Designing a minibinder for a viral KilA-N domain protein

The target is a KilA-N domain-containing protein, or possibly one domain of it, from the giant viruses of the Megamimivirinae. Its site is a largely helical, hydrophobic surface with polar edges.

Target sequence: MNKIHNKIYPKDDIRNIIAENINDRYGYGTLSSHKVVLMKENGYVNISNILQKNKKNFNDWLKESKELIDGIEKIYGVPKNKQYFNIRDKNKDINGLYIYPNLAILIIMWCDINYSLKVSKIINC

Starting binder, 64 residues: MDKDQEFLLLAFKQLLKNAKSEGVSKEEIKEIIEYIEEYSKKSKSRYYYFFSNFEEFVSELLEQ

Computed backbone of the complex, before any changes:
């Protein structure tokens, strides 16, 4: 079978969601009903499209997330400046802002919760 | 406390901060917290499985 089918990652690794390869370094997966691109090397997730679709600004999230960023460094040993970074790539799906897996999950929930909550509040008012 | 439990508590705090800044009611926040606690006990497992189910739960709750 090809080397990209059923890649063996640790049991709880986010990379287990990869279902389609883009190339030897990147693949597509689904996280909370969102199609995302993951780095195979480290499991970081491209969040640029999710932020754009939800009209969210990453820097706004950072301003409210200092304790979280500090906590990730303390808990997992990931330096703050390595928890997110940009990748430039000719492939537009790969190009974008990549973030530590646990943070990516929270950003996705931030986008989904805020949008759904705002719509509910408008209707109920 | 193990690393996953520490992260889960930190994630709850962040979600509460985000909800308060968006003006979510205390009742909605309480329901979200109860769901997260119940789900994390049952699964024992997986942040990404946890958040996937949590997002669906919150979305369904808000659409009512």
């Amino acid at each position: 079978m090809n080397k990209i089918h059923n890649k063996i990652y640790p049991k709880d690794d986010i990379r287990n969601i990869i279902a389609e390869n883009i190339n030897d370094r990147y693949g597509y997966g689904t996280l909370s009903s969102h199609k995302v691109v993951l780095m195979k090397e480290n499991g970081y997730v491209n969040i640029s499209n999710i932020l754009q679709k939800n009209k969210k600004n990453f820097n706004d999230w950072l301003k409210e997330s200092k304790e979280l960023i500090d906590g990730i460094e303390k808990i997992y040993g990931v330096p703050k400046n390595k928890q997110y970074f940009n990748i430039r790539d000719k492939n537009k799906d790969i190009n974008g802002l990549y973030i530590y897996p646990n943070l990516a999950i929270l950003i996705i929930m931030w986008c989904d919760i805020n949008y759904s909550l705002k719509v509910s509040k408008i209707i109920n008012c | 406390m193990d690393k996953d439990q520490e992260f889960l508590l930190l994630a709850f705090k962040q979600l509460l901060k985000n909800a308060k800044s968006e003006g979510v009611s205390k009742e909605e926040i309480k329901e979200i917290i109860e769901y997260i606690e119940e789900y994390s006990k049952k699964s024992k497992s997986r942040y990404y499985y946890f958040f996937s189910n949590f997002e669906e739960f919150v979305s369904e709750l808000l659409e009512q």

Initially, the binder's first helix makes most of the contacts, lying against target residues including Leu68, Ile72, Leu106 and Met109. All structures and binding effects here come from computation, and only experiments could confirm them. Every mutation is in the binder.

1. What happens on changing glutamate 6 to glutamine, glutamine 14 to leucine and leucine 62 to glutamate? Binder Glu6 touches target Ile75, Gln14 hydrogen-bonds to the target's Glu64 backbone, and Leu62 has no steady partner. Prediction: The mutant scores below the starting design and cannot be placed reliably. Losing the hydrogen bond may contribute, though the mutations are not separated.

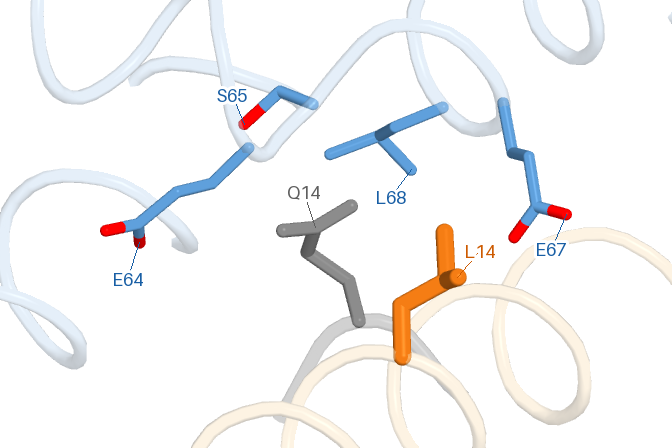
Glutamine 14 to leucine, with the old side chain gray, the new one orange, and target Glu64, Ser65, Glu67 and Leu68 blue. Each close-up shows one of several predicted models, with close polar atoms joined by dashes; the text counts only contacts that most of the models share.

2. What about arginine 46 to proline, tyrosine 47 to glutamate and serine 52 to glutamine, in the third helix? Binder Arg46 grazes target Asp12, Tyr47 rests on target Ile105, and Ser52 makes no lasting contact. Prediction: Predicted binding is essentially unchanged, so the starting design stays. The binder shifts, bringing its Pro46 against target Ile14 and Ile17, while its Glu47 hydrogen-bonds to the target's Ser32 backbone. Contacts lost along the first helix may offset these gains.

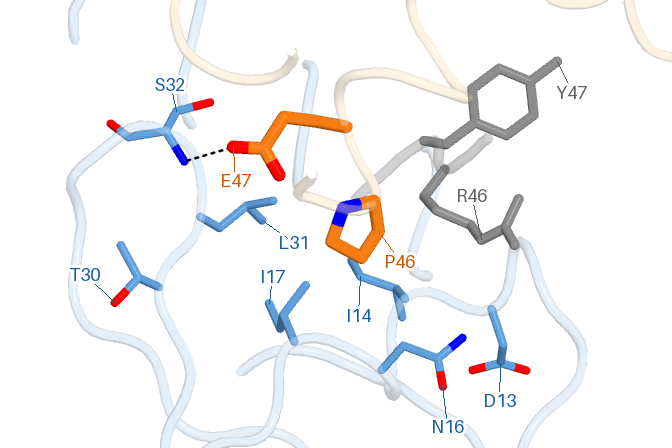
Tyrosine 47 to glutamate and arginine 46 to proline near target Ile14, Ile17, Leu31 and Ser32, with the old binder overlaid on the new pose.

3. How does the binder respond to glutamine 14 to asparagine, asparagine 18 to phenylalanine and valine 24 to alanine? Position 14 contacts target Glu64, Ser65 and Leu68, while the others meet target Trp110 and Leu117, respectively. Prediction: Predicted affinity is higher, making this the best design so far. In a shifted pose, binder Asn14 hydrogen-bonds to target Ser65, and Phe18 nestles against target Trp61, Glu64 and Trp110. An aromatic ring plausibly suits those tryptophans, although no mutation is tested alone.

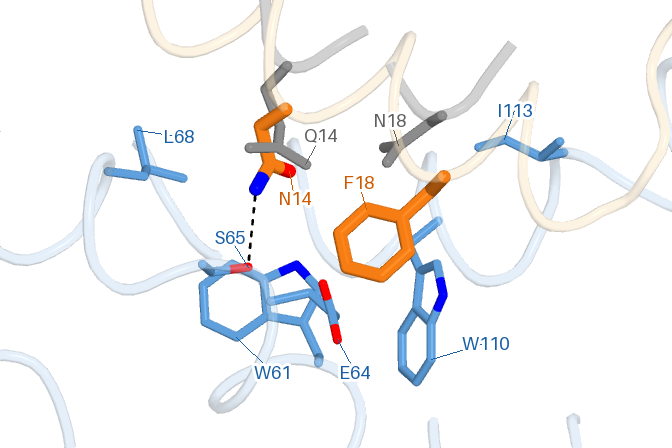
Glutamine 14 to asparagine and asparagine 18 to phenylalanine, with target Trp61, Glu64, Ser65 and Trp110.

4. What follows from aspartate 2 to serine, alanine 11 to aspartate and glutamate 28 to leucine? Binder Asp2 has no steady partner, Ala11 touches target Leu106, and Glu28 touches target Leu117. Prediction: This mutant is far less likely to bind, by the model, and has no dependable pose. A charge pressed against hydrophobic Leu106 on the target is a likely cause.

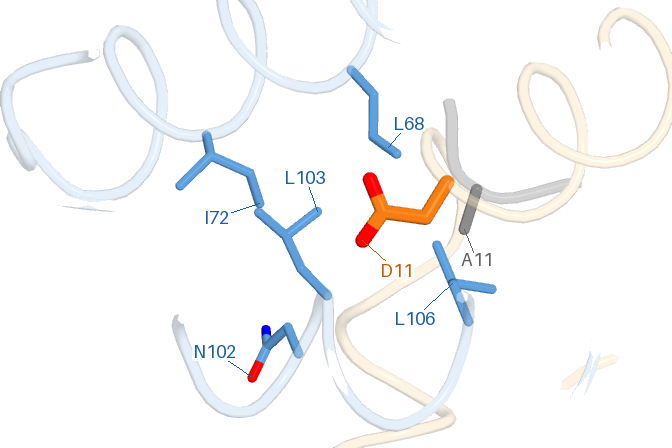
Alanine 11 to aspartate among target Leu68, Ile72, Asn102 and Leu106.

5. What if isoleucine 36 to tyrosine accompanies arginine 46 to proline and tyrosine 47 to glutamate? None of these positions steadily contacts the target in the best design so far. Prediction: Predicted binding is greatly improved, and all three are kept. Binder Tyr36 lies against target Ser32 and Met109 and hydrogen-bonds to target Asp112. Binder Pro46 meets target Asn16 and Ile17, and Glu47 hydrogen-bonds to target Ser32. The gain probably reflects an interface extended across the second and third helices.

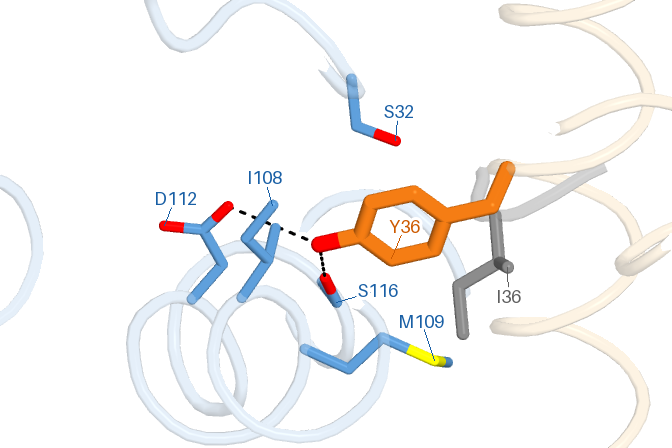
Isoleucine 36 to tyrosine near target Ser32, Met109 and Asp112, with the old binder overlaid on the new pose.

6. What does tyrosine 49 to threonine do alone? The tyrosine leans on Lys11 and Asp12 in a target loop. Prediction: The mutation is predicted to stabilize the complex and is carried forward. Threonine hydrogen-bonds to target Asp12, suggesting that a hydroxyl on a short side chain suits this carboxylate better than a bulky ring.

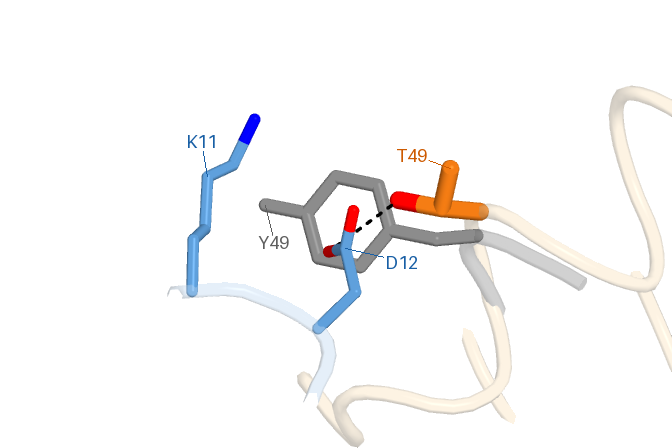
Tyrosine 49 to threonine beside target Lys11 and Asp12.

7. How do glutamate 6 to glutamine, leucine 15 to tryptophan and serine 21 to lysine fare? Binder Glu6 touches target Ile75, Leu15 sits against target Leu106 and Met109, and Ser21 lacks a steady partner. Prediction: The mutant scores far below the best design so far. Binder Lys21 forms a salt bridge with target Glu64, but Trp15 trades target Leu106 for Ile113, and binder Ala19 loses target Ile113. Tryptophan may be too bulky here.

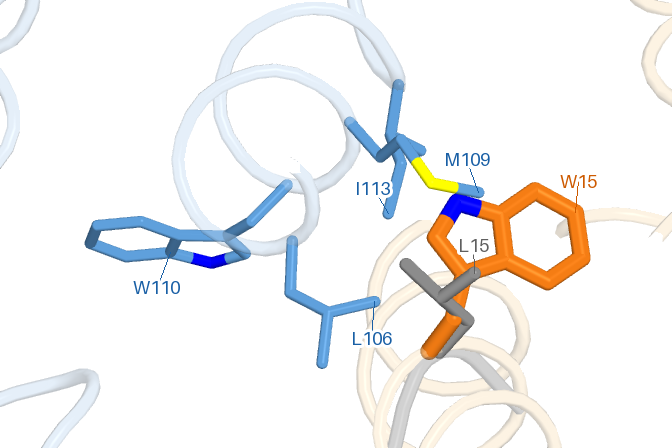
Leucine 15 to tryptophan, with target Leu106, Met109, Trp110 and Ile113.

8. What comes of glutamate 6 to glutamine, phenylalanine 7 to methionine and serine 45 to alanine? Binder Glu6 meets target Ile75, Phe7 sits among target Leu68, Ile72, Tyr76, Asn102 and Leu106, and Ser45 makes no lasting contact. Prediction: Predicted affinity is much lower. The binder shifts, its Met7 misses both target leucines, and its Tyr36 loses the hydrogen bond to target Asp112. A flexible chain may fill this pocket less well than a ring.

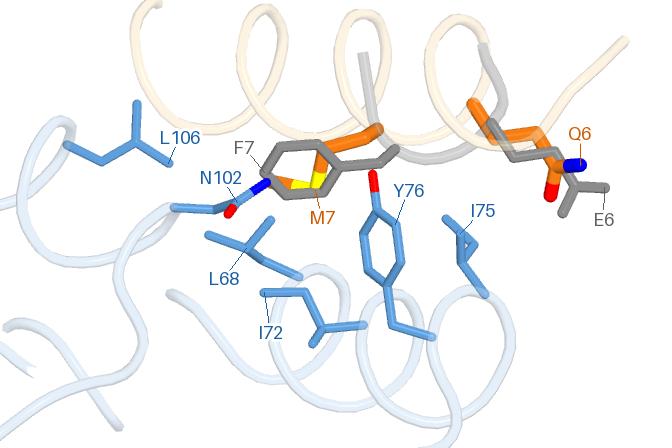
Phenylalanine 7 to methionine and glutamate 6 to glutamine, with target Leu68, Ile72, Ile75, Tyr76 and Leu106.

9. What is the effect of phenylalanine 50 to leucine alone? The ring rests on target Ile105. Prediction: The mutation is predicted to destabilize the complex severely. Leucine makes no steady target contact, and the salt bridge from binder Lys13 to target Glu67 disappears. The larger ring probably helps seat the binder.

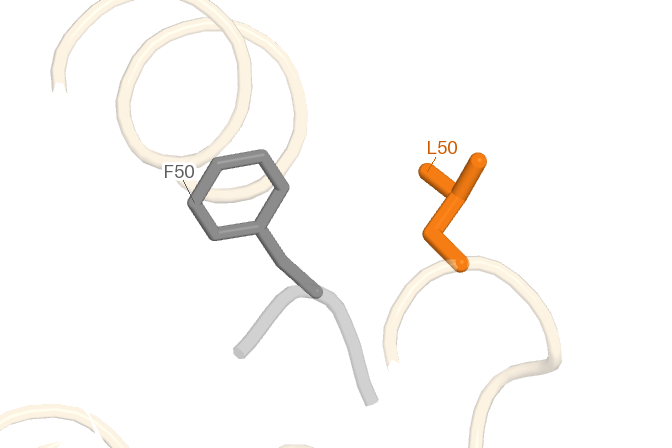
Phenylalanine 50 to leucine, with the old binder overlaid on the new pose and no target residue near enough to draw.

10. And if phenylalanine 50 to leucine comes with glutamate 6 to glutamine and serine 52 to glutamine? The first two positions touch target Ile105 and Ile75, respectively, and the third has no steady partner. Prediction: Predicted binding is sharply reduced. Leucine does reach target Ile105 here, so simply touching it seems no substitute for the ring's broad face.

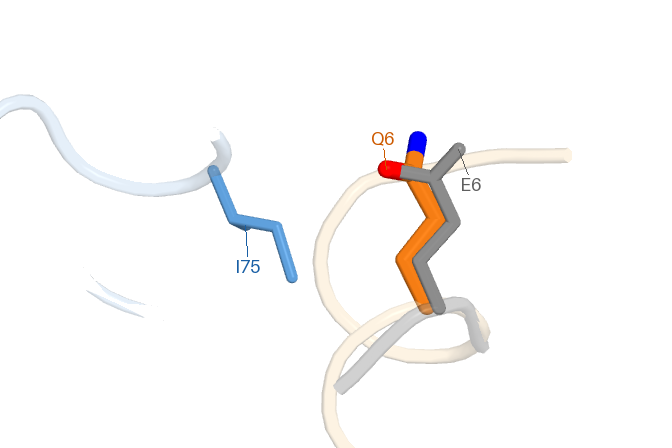
Glutamate 6 to glutamine beside target Ile75.

11. What about phenylalanine 7 to methionine, phenylalanine 12 to alanine and leucine 61 to valine? Of these, only binder Phe7 steadily engages the target, in the pocket around Ile72. Prediction: By the model, this mutant is much less likely to bind. Binder Met7 again misses target Leu106, as does binder Leu15. Shrinking the other two side chains might also loosen the binder's own core.

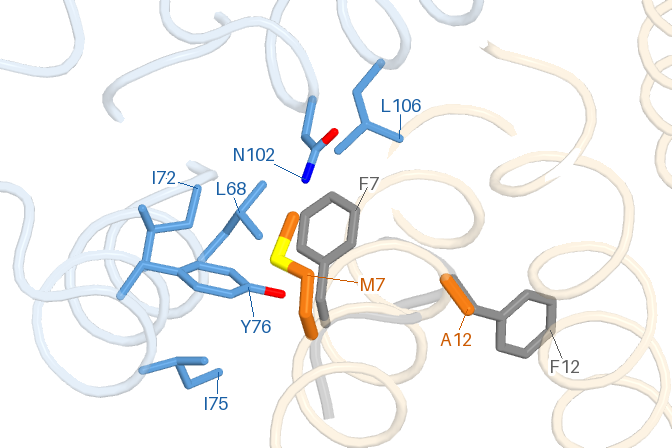
Phenylalanine 7 to methionine and phenylalanine 12 to alanine, with target Leu68, Ile72, Tyr76 and Leu106.

12. What results from aspartate 4 to methionine, glutamate 6 to glutamine and phenylalanine 51 to tyrosine? Binder Asp4 brushes target Tyr76, Glu6 touches target Ile75, and Phe51 lies on target Ile105 and Met109. Prediction: The mutant scores above the best design so far and replaces it. Binder Tyr51 keeps the ring's contacts and adds a hydrogen bond to target Ser32, while binder Ile32 gains target Met109 and Asp112. Positions 4 and 6 keep their partners, so the hydroxyl is a plausible contributor, though it is not tested alone.

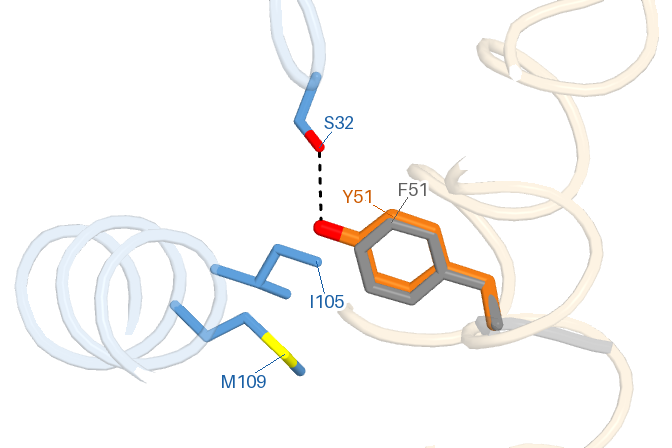
Phenylalanine 51 to tyrosine, with target Ser32, Ile105 and Met109.

13. How do leucine 15 to tryptophan, phenylalanine 50 to leucine and tyrosine 51 to phenylalanine combine? Binder Leu15 touches target Leu106, Met109 and Ile113, both rings touch target Ile105, and Tyr51 hydrogen-bonds to target Ser32. Prediction: Predicted affinity is far lower. The tryptophan misses target Leu106, the leucine only skims target Ile105, and the hydrogen bond is gone. Each loss may contribute.

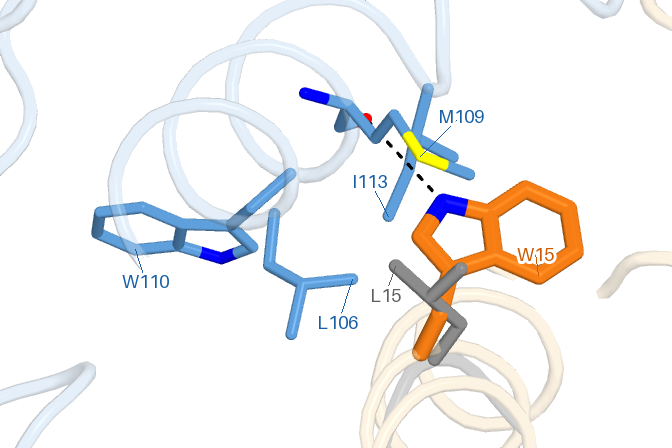
Leucine 15 to tryptophan near target Leu106, Met109, Trp110 and Ile113.

14. What does phenylalanine 50 to leucine do now that binder Tyr51 is its neighbor? The phenylalanine still contacts target Ile105. Prediction: The mutant scores far below the best design so far. Leucine finds no lasting partner, and binder Ile32 loses target Met109 and Asp112, again suggesting that the ring supports the wider interface.

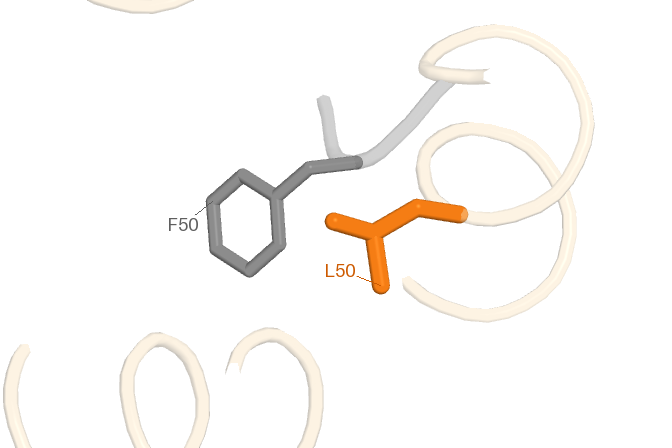
Phenylalanine 50 to leucine, with the old binder superimposed on the new pose and no target residue within drawing range.

15. What happens with lysine 3 to methionine, leucine 15 to histidine and phenylalanine 18 to tyrosine? Binder Lys3 touches target Ile75, Leu15 covers the patch around target Met109, and Phe18 meets target Trp61, Glu64 and Trp110. Prediction: Predicted binding is greatly reduced, and no reliable placement emerges. Polar groups may be costly to bury at positions 15 and 18, but there are no contacts to check this against.

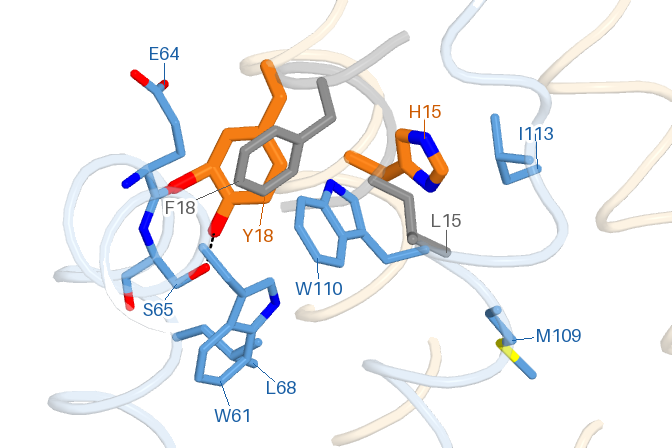
Phenylalanine 18 to tyrosine and leucine 15 to histidine, with target Trp61, Met109, Trp110 and Ile113.

16. How does lysine 44 to glutamine fare? This loop lysine has no steady contact with the target. Prediction: The mutation is predicted to destabilize the complex greatly. Glutamine has no partner either, yet binder Ile32 and Ile33 both lose target Met109. The contacts do not explain why this position matters.

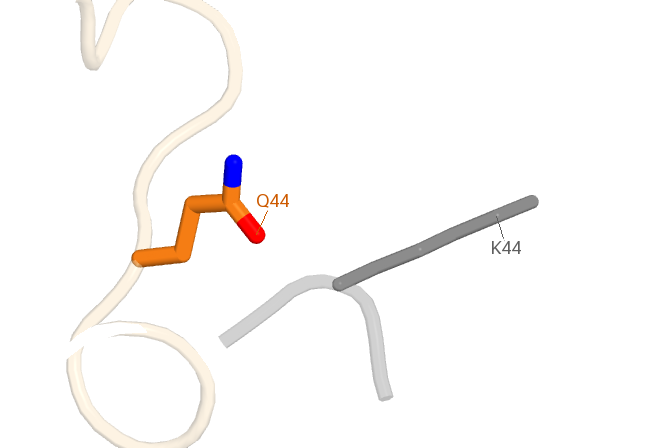
Lysine 44 to glutamine, with the old binder overlaid on the new pose and no target residue near enough to draw.

17. What follows from phenylalanine 7 to methionine, serine 21 to lysine and phenylalanine 50 to leucine? Binder Phe7 occupies the pocket around target Ile72, Ser21 has no steady partner, and Phe50 touches target Ile105. Prediction: The model makes this mutant far less likely to bind. In a shifted pose, binder Lys21 reaches target Glu64, but Met7 misses target Leu68 and Leu106, and Leu50 has no lasting contact. Removing both rings is the likely cost.

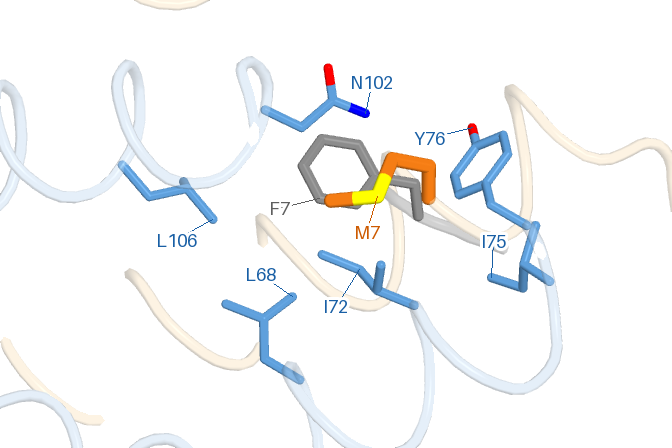
Phenylalanine 7 to methionine among target Leu68, Ile72, Tyr76, Asn102 and Leu106.

The best design overall is mutant 12, which has a confidently modelled interface and scores far above the start.

Final sequence: MDKMQQFLLLAFKNLLKFAKSEGASKEEIKEIIEYYEEYSKKSKSPEYTFYSNFEEFVSELLEQ

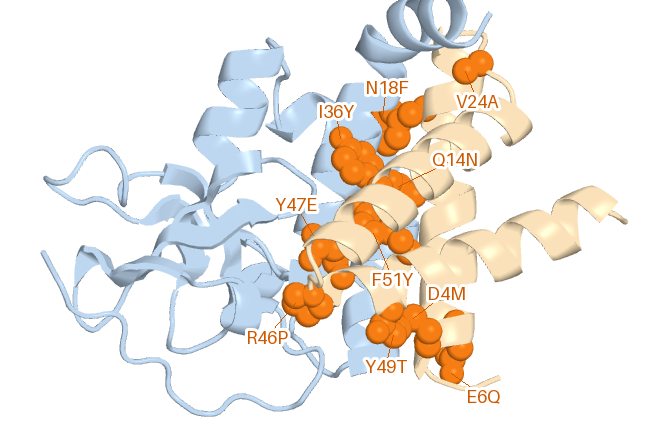
The whole final complex, with the target pale blue, the binder pale orange, and side chains that differ from the start as orange spheres.

On the binder's first helix, the predictions favor Phe7 in the pocket lined by target Leu68, Ile72 and Leu106, small Ala11 and medium-sized Leu15 against target Leu106, and Phe18 against target Trp61 and Trp110. At the polar edge, binder Asn14 pairs with target Ser65, and binder Lys13 with target Glu67.

On the other helices, they favor binder Phe50 on target Ile105 and binder Pro46 against target Ile14 and Ile17. Around these go side chains that both pack and hydrogen-bond: binder Tyr36 to target Asp112, binder Glu47 and Tyr51 to target Ser32, and binder Thr49 to target Asp12.

The clearest binder changes to avoid are leucine at 50 and glutamine at 44, each predicted to be very costly alone. Methionine at 7, aspartate at 11, and tryptophan or histidine at 15 also look unfavorable in the predictions, though they appear only alongside other mutations.